The target is a bacterial NUDIX hydrolase, or possibly one domain of it, from a family that typically cleaves nucleoside diphosphate derivatives. The site spans several strands, neighbouring loops and part of a helix.

Target sequence: MKSYTVCYLIRDDKILMLYRNKKEVDINKGKWIGVGGKIELGESPHESVKREVTEETGYILNECILRGMLIFVYNGITEYIYVFTSEDFSGEIITCDEGDLKYIPKQEILDLNIWEGDKYFLKDIIDDKKEFFVYRMEYENDKLIDVKKEQ

The binder is a 126-residue nanobody, with three binding loops, CDR1 to CDR3.

Starting design: DVQLVESGGGLVQAGGSLRLSCAASGFTVNNYTMYWGRQAPGKGREWVSGIVAGSDSTAYASSVKGRFTISRDNAKNTLYLQMNNLKPEDTALYYCVKREGVLLYSGFLSDSDLYWGQGTQVTVSS

A model of the two together, with the target as the first chain:
């Protein structure tokens, strides 16, 4: 069972999003997602998210906040995602091999081409709701068939 | 236990055709993004084609586009590569490749994110 991180970097009322457009074979192709990836052997989620943000953006997180978890069920396969935000990071943005990094105004986020399930927890982030969330999201292929806020 | 067993390679003359098969066990092929990769003598591994988890979305390296077709048969849990109009440059060991994890948030693709089969040899004579 695999675990992942995703981080939403927030600055000037905008969120850094990754438009996945550079790999020809990518389940995320044409979609906007947060920065993140697989938690490696021996890493904590905090260690993983700091590494992934630096690898994908060039930024160094001075802080990150664990906002919640996603229980992601894809065709009956369960994976867990730790969802972080950060408002305090430094450095210069780099070219990302997976796609284009762009700051998107918060009011435009939910209108982007994103996974439908992401709209639920992203609304909590945009509305600055501080309570730790747990969303269970079930997909059949690319179709969201069930969403439950479990916390 | 994840296993990928490639077959269908062989010796073929230029202009000919082969169909490679990858029998998968330990997972459901449709639930993972799958690839064909290859390694020519004295060269590094290169991707050839891929098919996205849960869809018919496919992509091809420019050197094989229009000649090769990736597909899967979910009932047989098997990945295929139909290779037409083969060229001597296509001579290589061909690998079935499974992506680790299903997931939308997988981040960068790295060697640790891929599981490679043992390969099947394709040799194209001029």
């Amino acid at each position: 069972m695999k675990s992942y991180t995703v981080c939403y970097l927030i600055r000037d009322d905008k969120i850094l999003m990754l438009y996945r457009n550079k790999k020809e074979v990518d389940i995320n192709k044409g979609k906007w997602i947060g920065v993140g990836g697989k938690i490696e052997l021996g890493e904590s989620p905090h260690e993983s998210v700091k590494r992934e943000v630096t690898e994908e953006t060039g930024y160094i997180l001075n802080e990150c906040i664990l906002r919640g978890m996603l229980i992601f069920v894809y065709n009956g396969i369960t994976e867990y995602i730790y969802v972080f935000t950060s408002e305090d990071f430094s450095g210069e943005i780099i070219t990302c091999d997976e796609g284009d990094l762009k700051y998107i105004p918060k009011q435009e986020i939910l209108d982007l081409n994103i996974w439908e399930g992401d709209k639920y927890f992203l609304k909590d982030i945009i509305d600055d709701k501080k309570e730790f969330f747990v969303y269970r999201m079930e997909y059949e292929n690319d179709k969201l068939i069930d969403v439950k806020k479990e916390q | 236990d994840v296993q990928l067993v490639e077959s269908g390679g062989g010796l073929v003359q230029a202009g000919g055709s082969l169909r490679l098969s990858c029998a998968a066990s330990g997972f459901t092929v449709n639930n993972y993004t799958m690839y064909w990769g290859r390694q020519a003598p004295g060269k590094g591994r290169e991707w050839v084609s891929g098919i996205v988890a849960g869809s018919d979305s496919t992509a091809y390296a420019s050197s094989v586009k229009g000649r090769f077709t990736i597909s899967r048969d979910n009932a047989k849990n098997t990945l295929y590569l139909q290779m037409n109009n083969l060229k001597p440059e296509d001579t290589a060991l061909y690998y079935c490749v499974k992506r680790e994890g299903v997931l939308l948030y997988s981040g960068f693709l790295s060697d640790s994110d891929l599981y490679w089969g043992q390969g099947t040899q394709v040799t194209v004579s001029s």

Numbering is sequential along each chain rather than by an antibody scheme. Every structure and binding effect here is computed; none is measured.

## Variant 1

In the binder's CDR1, N31 hydrogen-bonds to target N75 and rests against N75 and I77. In CDR3, G101 grazes target Y4 and E79, and L109's backbone bonds to E98. What do N31P, G101I and L109I do?

Result: Predicted affinity falls sharply, and no reliable placement emerges. Proline lacks asparagine's hydrogen-bonding amide, but any of the three could be responsible.

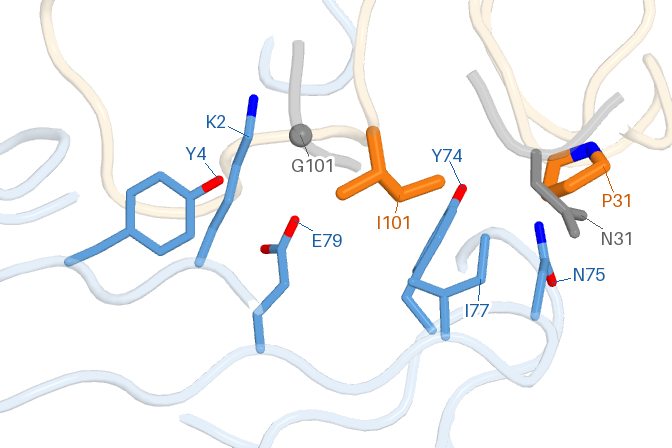
N31P and G101I near target Y4, N75, I77 and E79, with old side chains gray, new ones orange and target residues blue. In every panel, a dashed line is a polar contact in that particular model; a bond that most other predictions lack is treated as absent in the text.

## Variant 2

Binder Y35, in CDR1, lies against target V25. How does Y35R fare?

Result: It is a poorer predicted binder. Arginine hydrogen-bonds to V25's backbone, but the ring's packing goes, as does binder F108's contact with target E55. A long, charged side chain may fit poorly here.

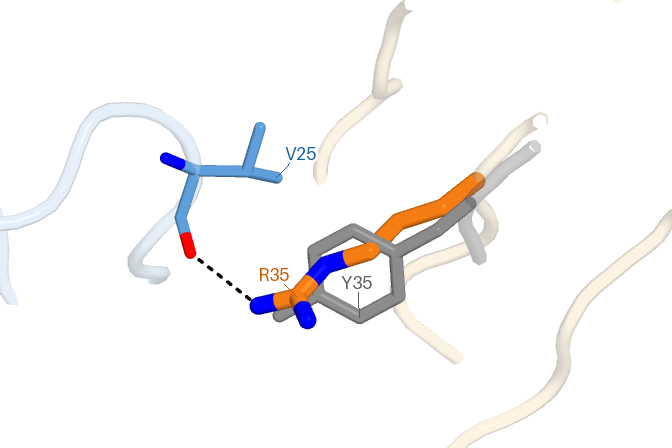
Y35R beside target V25.

## Variant 3

N31M replaces the binder's link to target N75 and I77, while G107Q enlarges a CDR3 glycine skimming target R20, G36, G37, E56 and E98. What follows?

Result: Predicted affinity decreases greatly, leaving the binding geometry uncertain. A lost hydrogen bond or crowding at 107 could explain it.

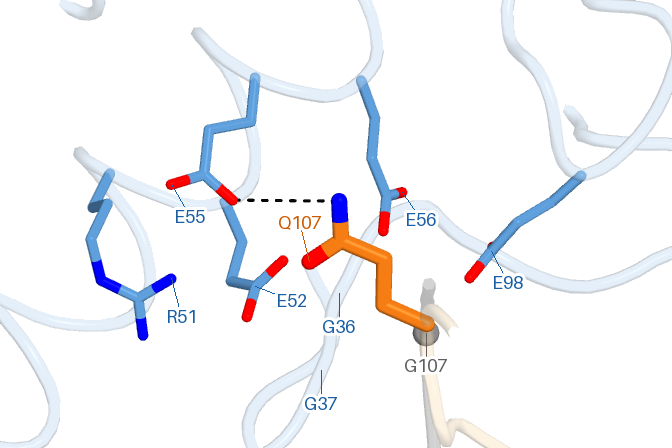
G107Q near target G36, G37, E56 and E98.

## Variant 4

Binder V102, in CDR3, nestles against target Y74 and E79, its backbone bonding to E79. What is the effect of V102E?

Result: The variant is predicted to bind far more weakly, with no dependable arrangement. Glutamate probably brings negative charge too close to E79.

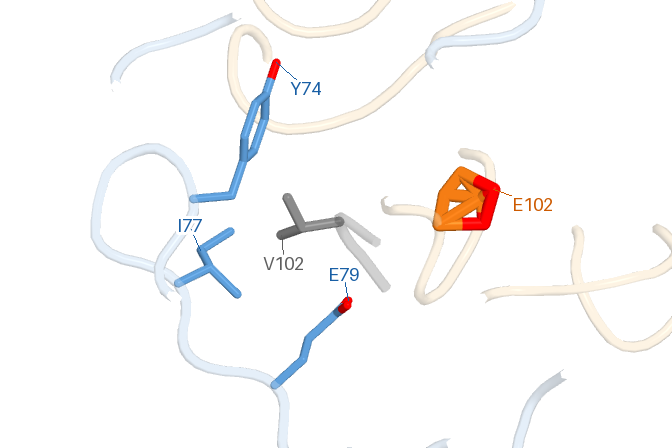
V102E with target Y74, I77 and E79.

## Variant 5

In CDR3, L104 contacts target I27, F72 and W115 and bonds through its backbone to N28. Binder Y105 meets target V6, L70 and I81 and hydrogen-bonds to D118. What happens with L104I and Y105I?

Result: Predicted affinity is about unchanged, and the starting design remains the running best. I104 keeps I27 and N28, I105 shifts to target Y4, G36 and G37, and both backbones bond to R20. Binder L103 adds backbone bonds to target Y4 and E79. These gains may offset the lost contacts.

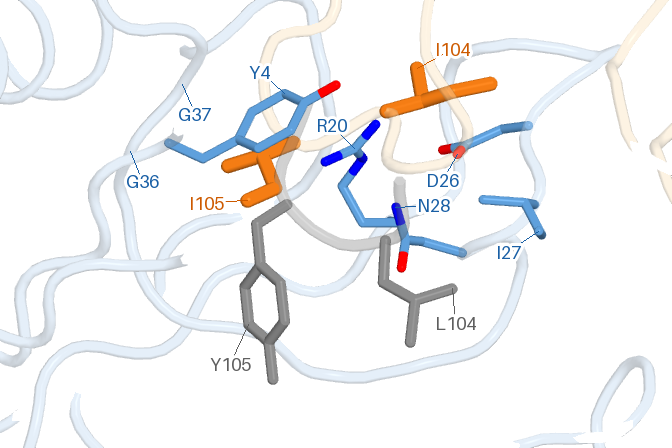
L104I and Y105I among target Y4, R20, I27, N28, G36 and G37.

## Variant 6

Y35Q removes the binder's ring from target V25, and E100K reverses a CDR3 charge that forms a salt bridge with target K2. Where does affinity go?

Result: The prediction hardly moves, and neither replacement is kept. Q35 has no lasting contact and K100 only brushes K2. Binder R99 and L103 gain hydrogen bonds while L104 loses contacts, so rearrangement may compensate.

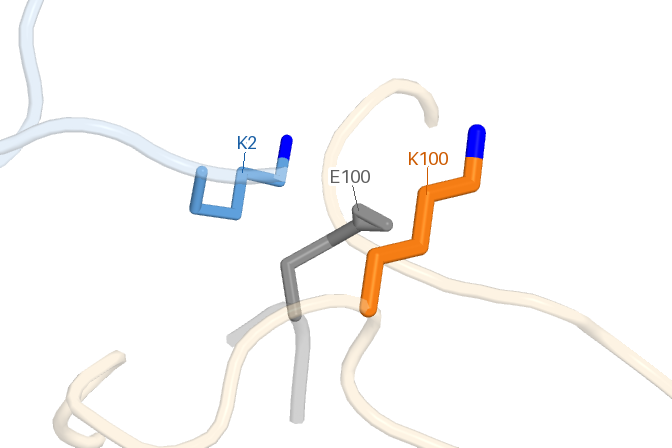
E100K beside target K2.

## Variant 7

In CDR2, G50 lightly touches target V25, and G54 skims Y74 and N141. How do G50F and G54K perform?

Result: This is a much poorer predicted binder, with no trustworthy pose. Either glycine may occupy a spot too tight for a large side chain.

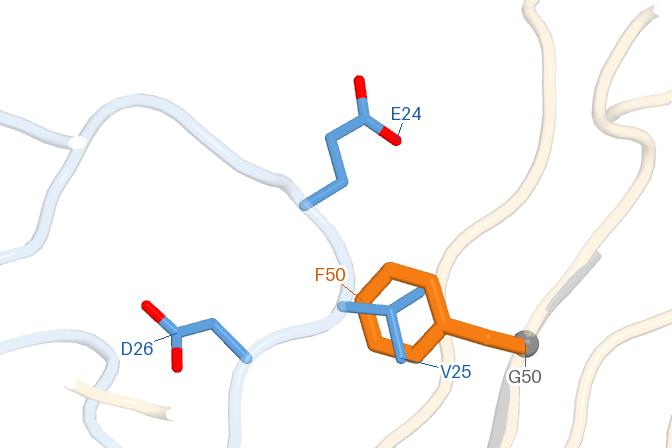
G50F near target E24, V25 and D26, laid onto the earlier design's pose.

## Variant 8

Besides N31 at target N75 and I77, the binder has T33 grazing V25, and S106 grazing Y4, R20, G36 and G37. What comes of N31V, T33S and S106Y?

Result: Predicted affinity drops steeply, and the docking is unresolved. All three variants altering N31 fare badly, but each carries other replacements, such as this bulky tyrosine.

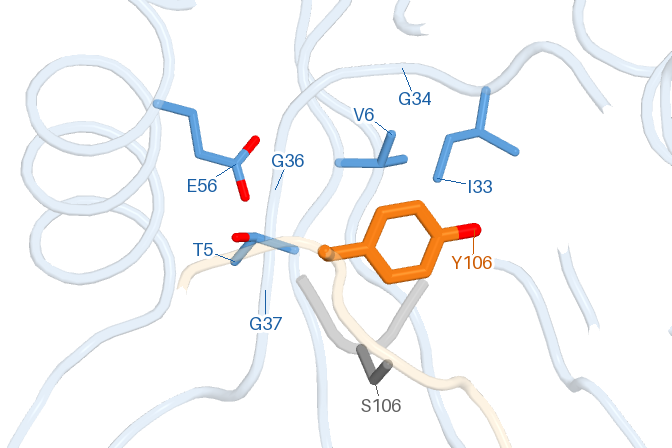
S106Y near target I33, G34, G36 and G37.

## Variant 9

In CDR3, V102 sits on target Y74 and E79, L103 rests on Y4, and S112 brushes K38 and E40. What do V102M, L103R and S112L bring?

Result: Predicted binding is far weaker, with no clear fit. Burying arginine at a hydrophobic position may be costly, though its effect is not isolated.

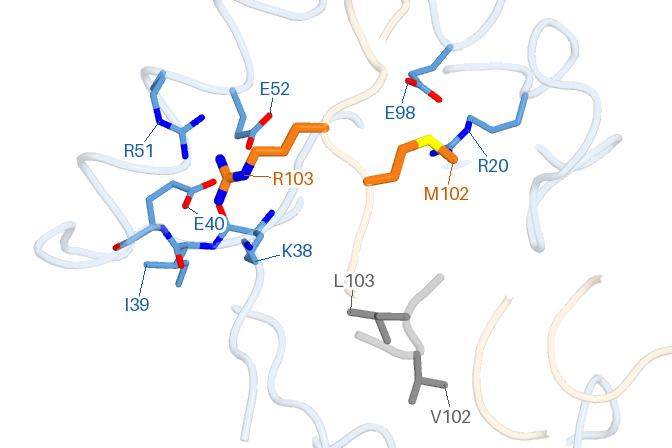
V102M and L103R, laid onto the earlier design's pose, with target R20, K38, E40 and E98.

## Variant 10

Y35W enlarges the binder's ring against target V25. How does the design respond?

Result: Predicted affinity falls a long way, and the placement becomes unreliable. With arginine unfavourable and glutamine tolerated in a pair, size may matter more here than aromatic character.

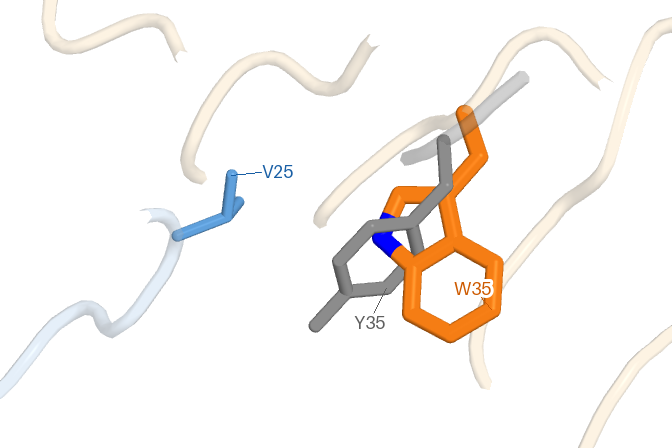
Y35W beside target V25.

## Variant 11

In CDR2, G50 skims target V25 and A59 lies against E24. What about G50A with A59K?

Result: The pair gives a far poorer predicted binder, whose pose is uncertain. Lysine could in principle pair with E24, but either position may lack room.

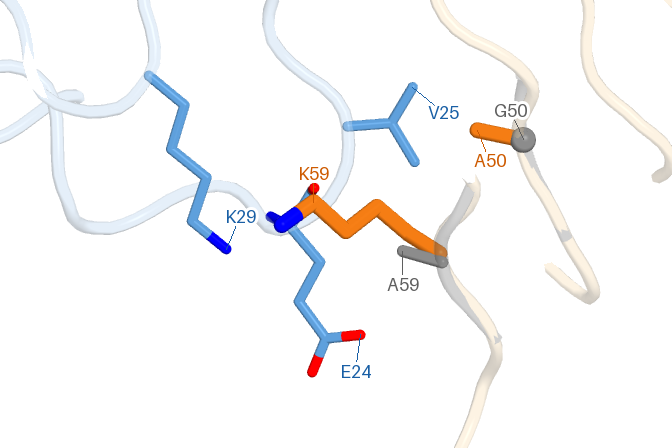
G50A and A59K near target E24, V25 and K29, laid onto the earlier design's pose.

## Variant 12

L103V shortens the binder side chain resting on target Y4. Does it matter?

Result: Predicted affinity stays roughly level, and the replacement is not kept. Valine still meets Y4, though binder V102 loses its packing with target E79. A smaller hydrophobic group seems sufficient.

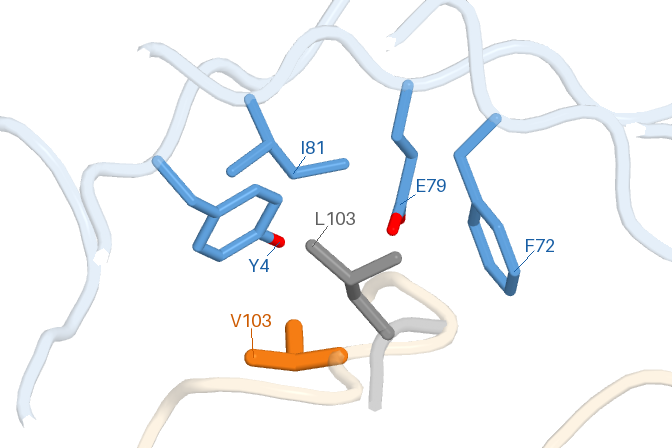
L103V with target Y4, F72, E79 and I81.

## Variant 13

G50E and A59R put charges where the binder grazes target V25 and contacts E24. What is their effect?

Result: Predicted affinity decreases greatly, without a credible pose. Every variant enlarging G50 has done likewise, suggesting limited space, although none changes it alone.

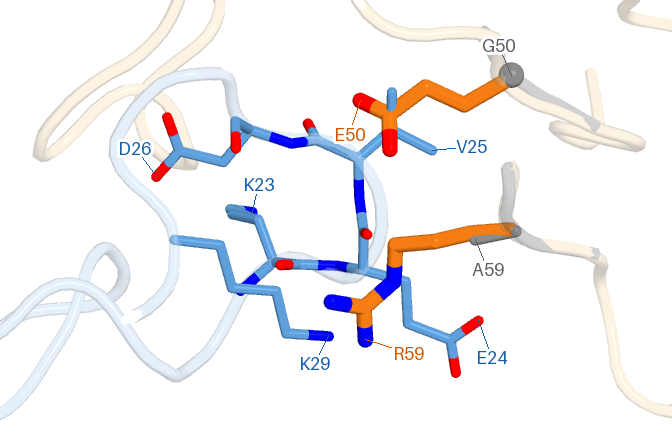
G50E and A59R near target E24, V25 and D26, laid onto the earlier design's pose.

## Variant 14

Binder G101 makes only glancing contact with target Y4 and E79. What does G101R do?

Result: Predicted affinity rises, making this the running best. Arginine lies along target K2, Y4 and K38 and hydrogen-bonds to S3's backbone. That reach apparently outweighs K38's like charge and the loss of binder E100's salt bridge with K2.

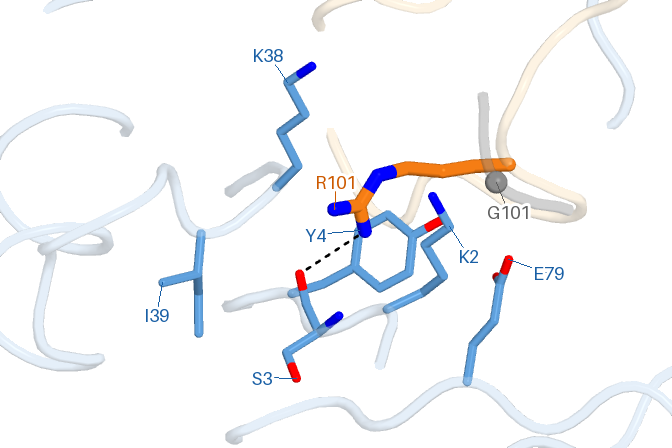
G101R among target K2, S3, Y4 and K38.

## Variant 15

In the running best, V102 contacts target Y74, I77 and E79, and S112 just reaches K38. How do V102I and S112D compare?

Result: The variant is predicted to bind more tightly, and both replacements carry forward. I102 keeps valine's contacts, and D112 forms a salt bridge with K38, despite nearby target E40. Binder L103 gains packing on target I81, while Y105 loses its bond to D118. The new charge pair plausibly helps, but the two replacements share the credit.

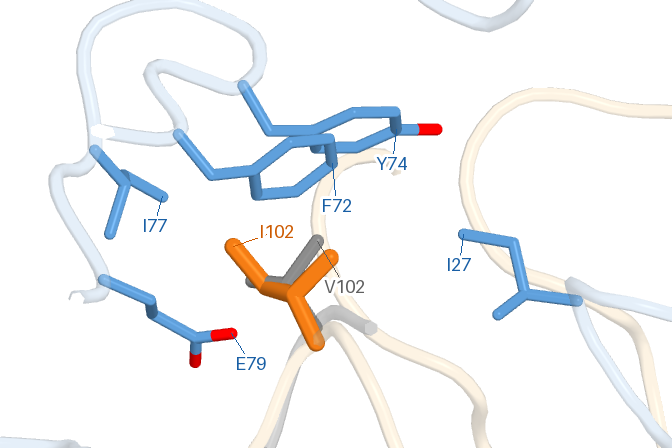
V102I with target F72, Y74, I77 and E79.

## Variant 16

In the running best's CDR3, R99 has no lasting target contact, L104's backbone bonds to target R20, and Y105 rests on G37. What follows from R99E, L104N and Y105I?

Result: Predicted affinity increases, and all three are kept. E99 still makes no stable contact. N104's backbone bonds to target R20 and N28, while I105 fits against Y4, G36, G37 and I81 and bonds through its backbone to R20. Binder D113 regains a salt bridge with K38. The loop may seat better, though no single replacement can be credited.

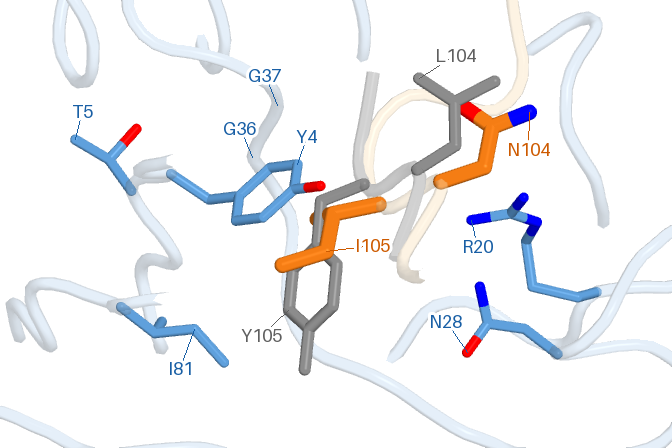
L104N and Y105I among target Y4, R20, N28, G36, G37 and I81.

## What the predictions favor

The overall best combines R99E, G101R, V102I, L104N, Y105I and S112D, all in CDR3. It is a far better predicted binder than the start, with a confidently modelled interface.

Final design: DVQLVESGGGLVQAGGSLRLSCAASGFTVNNYTMYWGRQAPGKGREWVSGIVAGSDSTAYASSVKGRFTISRDNAKNTLYLQMNNLKPEDTALYYCVKEERILNISGFLSDDDLYWGQGTQVTVSS

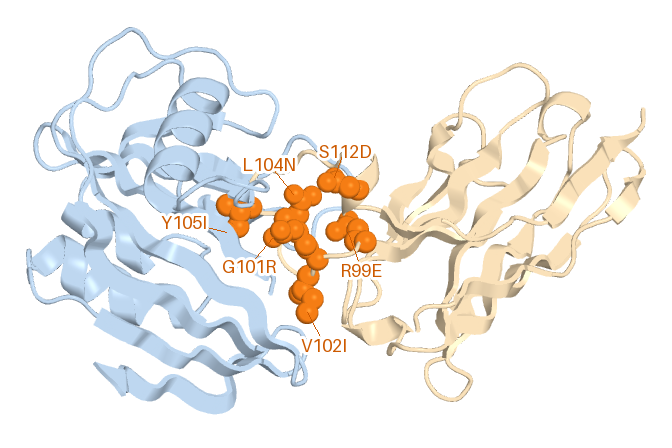
The whole final complex, target pale blue and binder pale orange, with side chains that differ from the start as orange spheres.

The predictions favor a CDR3 with arginine at 101 reaching target K2, S3 and Y4, and aliphatic side chains at 102, 103 and 105 covering Y4, Y74, I77 and I81. Backbone bonds from 102 to 105 engage target Y4, R20, N28 and E79, and position 104 appears to accept polar or hydrophobic residues. Aspartates at 112 and 113 complement target K38.

Elsewhere, they favor retaining binder N31 against target N75 and I77, and Y35 against V25. They disfavor glutamate at 102 and arginine or tryptophan at 35. Less certainly, since these changes came only in combinations, they argue against replacing N31, putting arginine at 103, or enlarging binder G50, G54, A59, S106 or G107.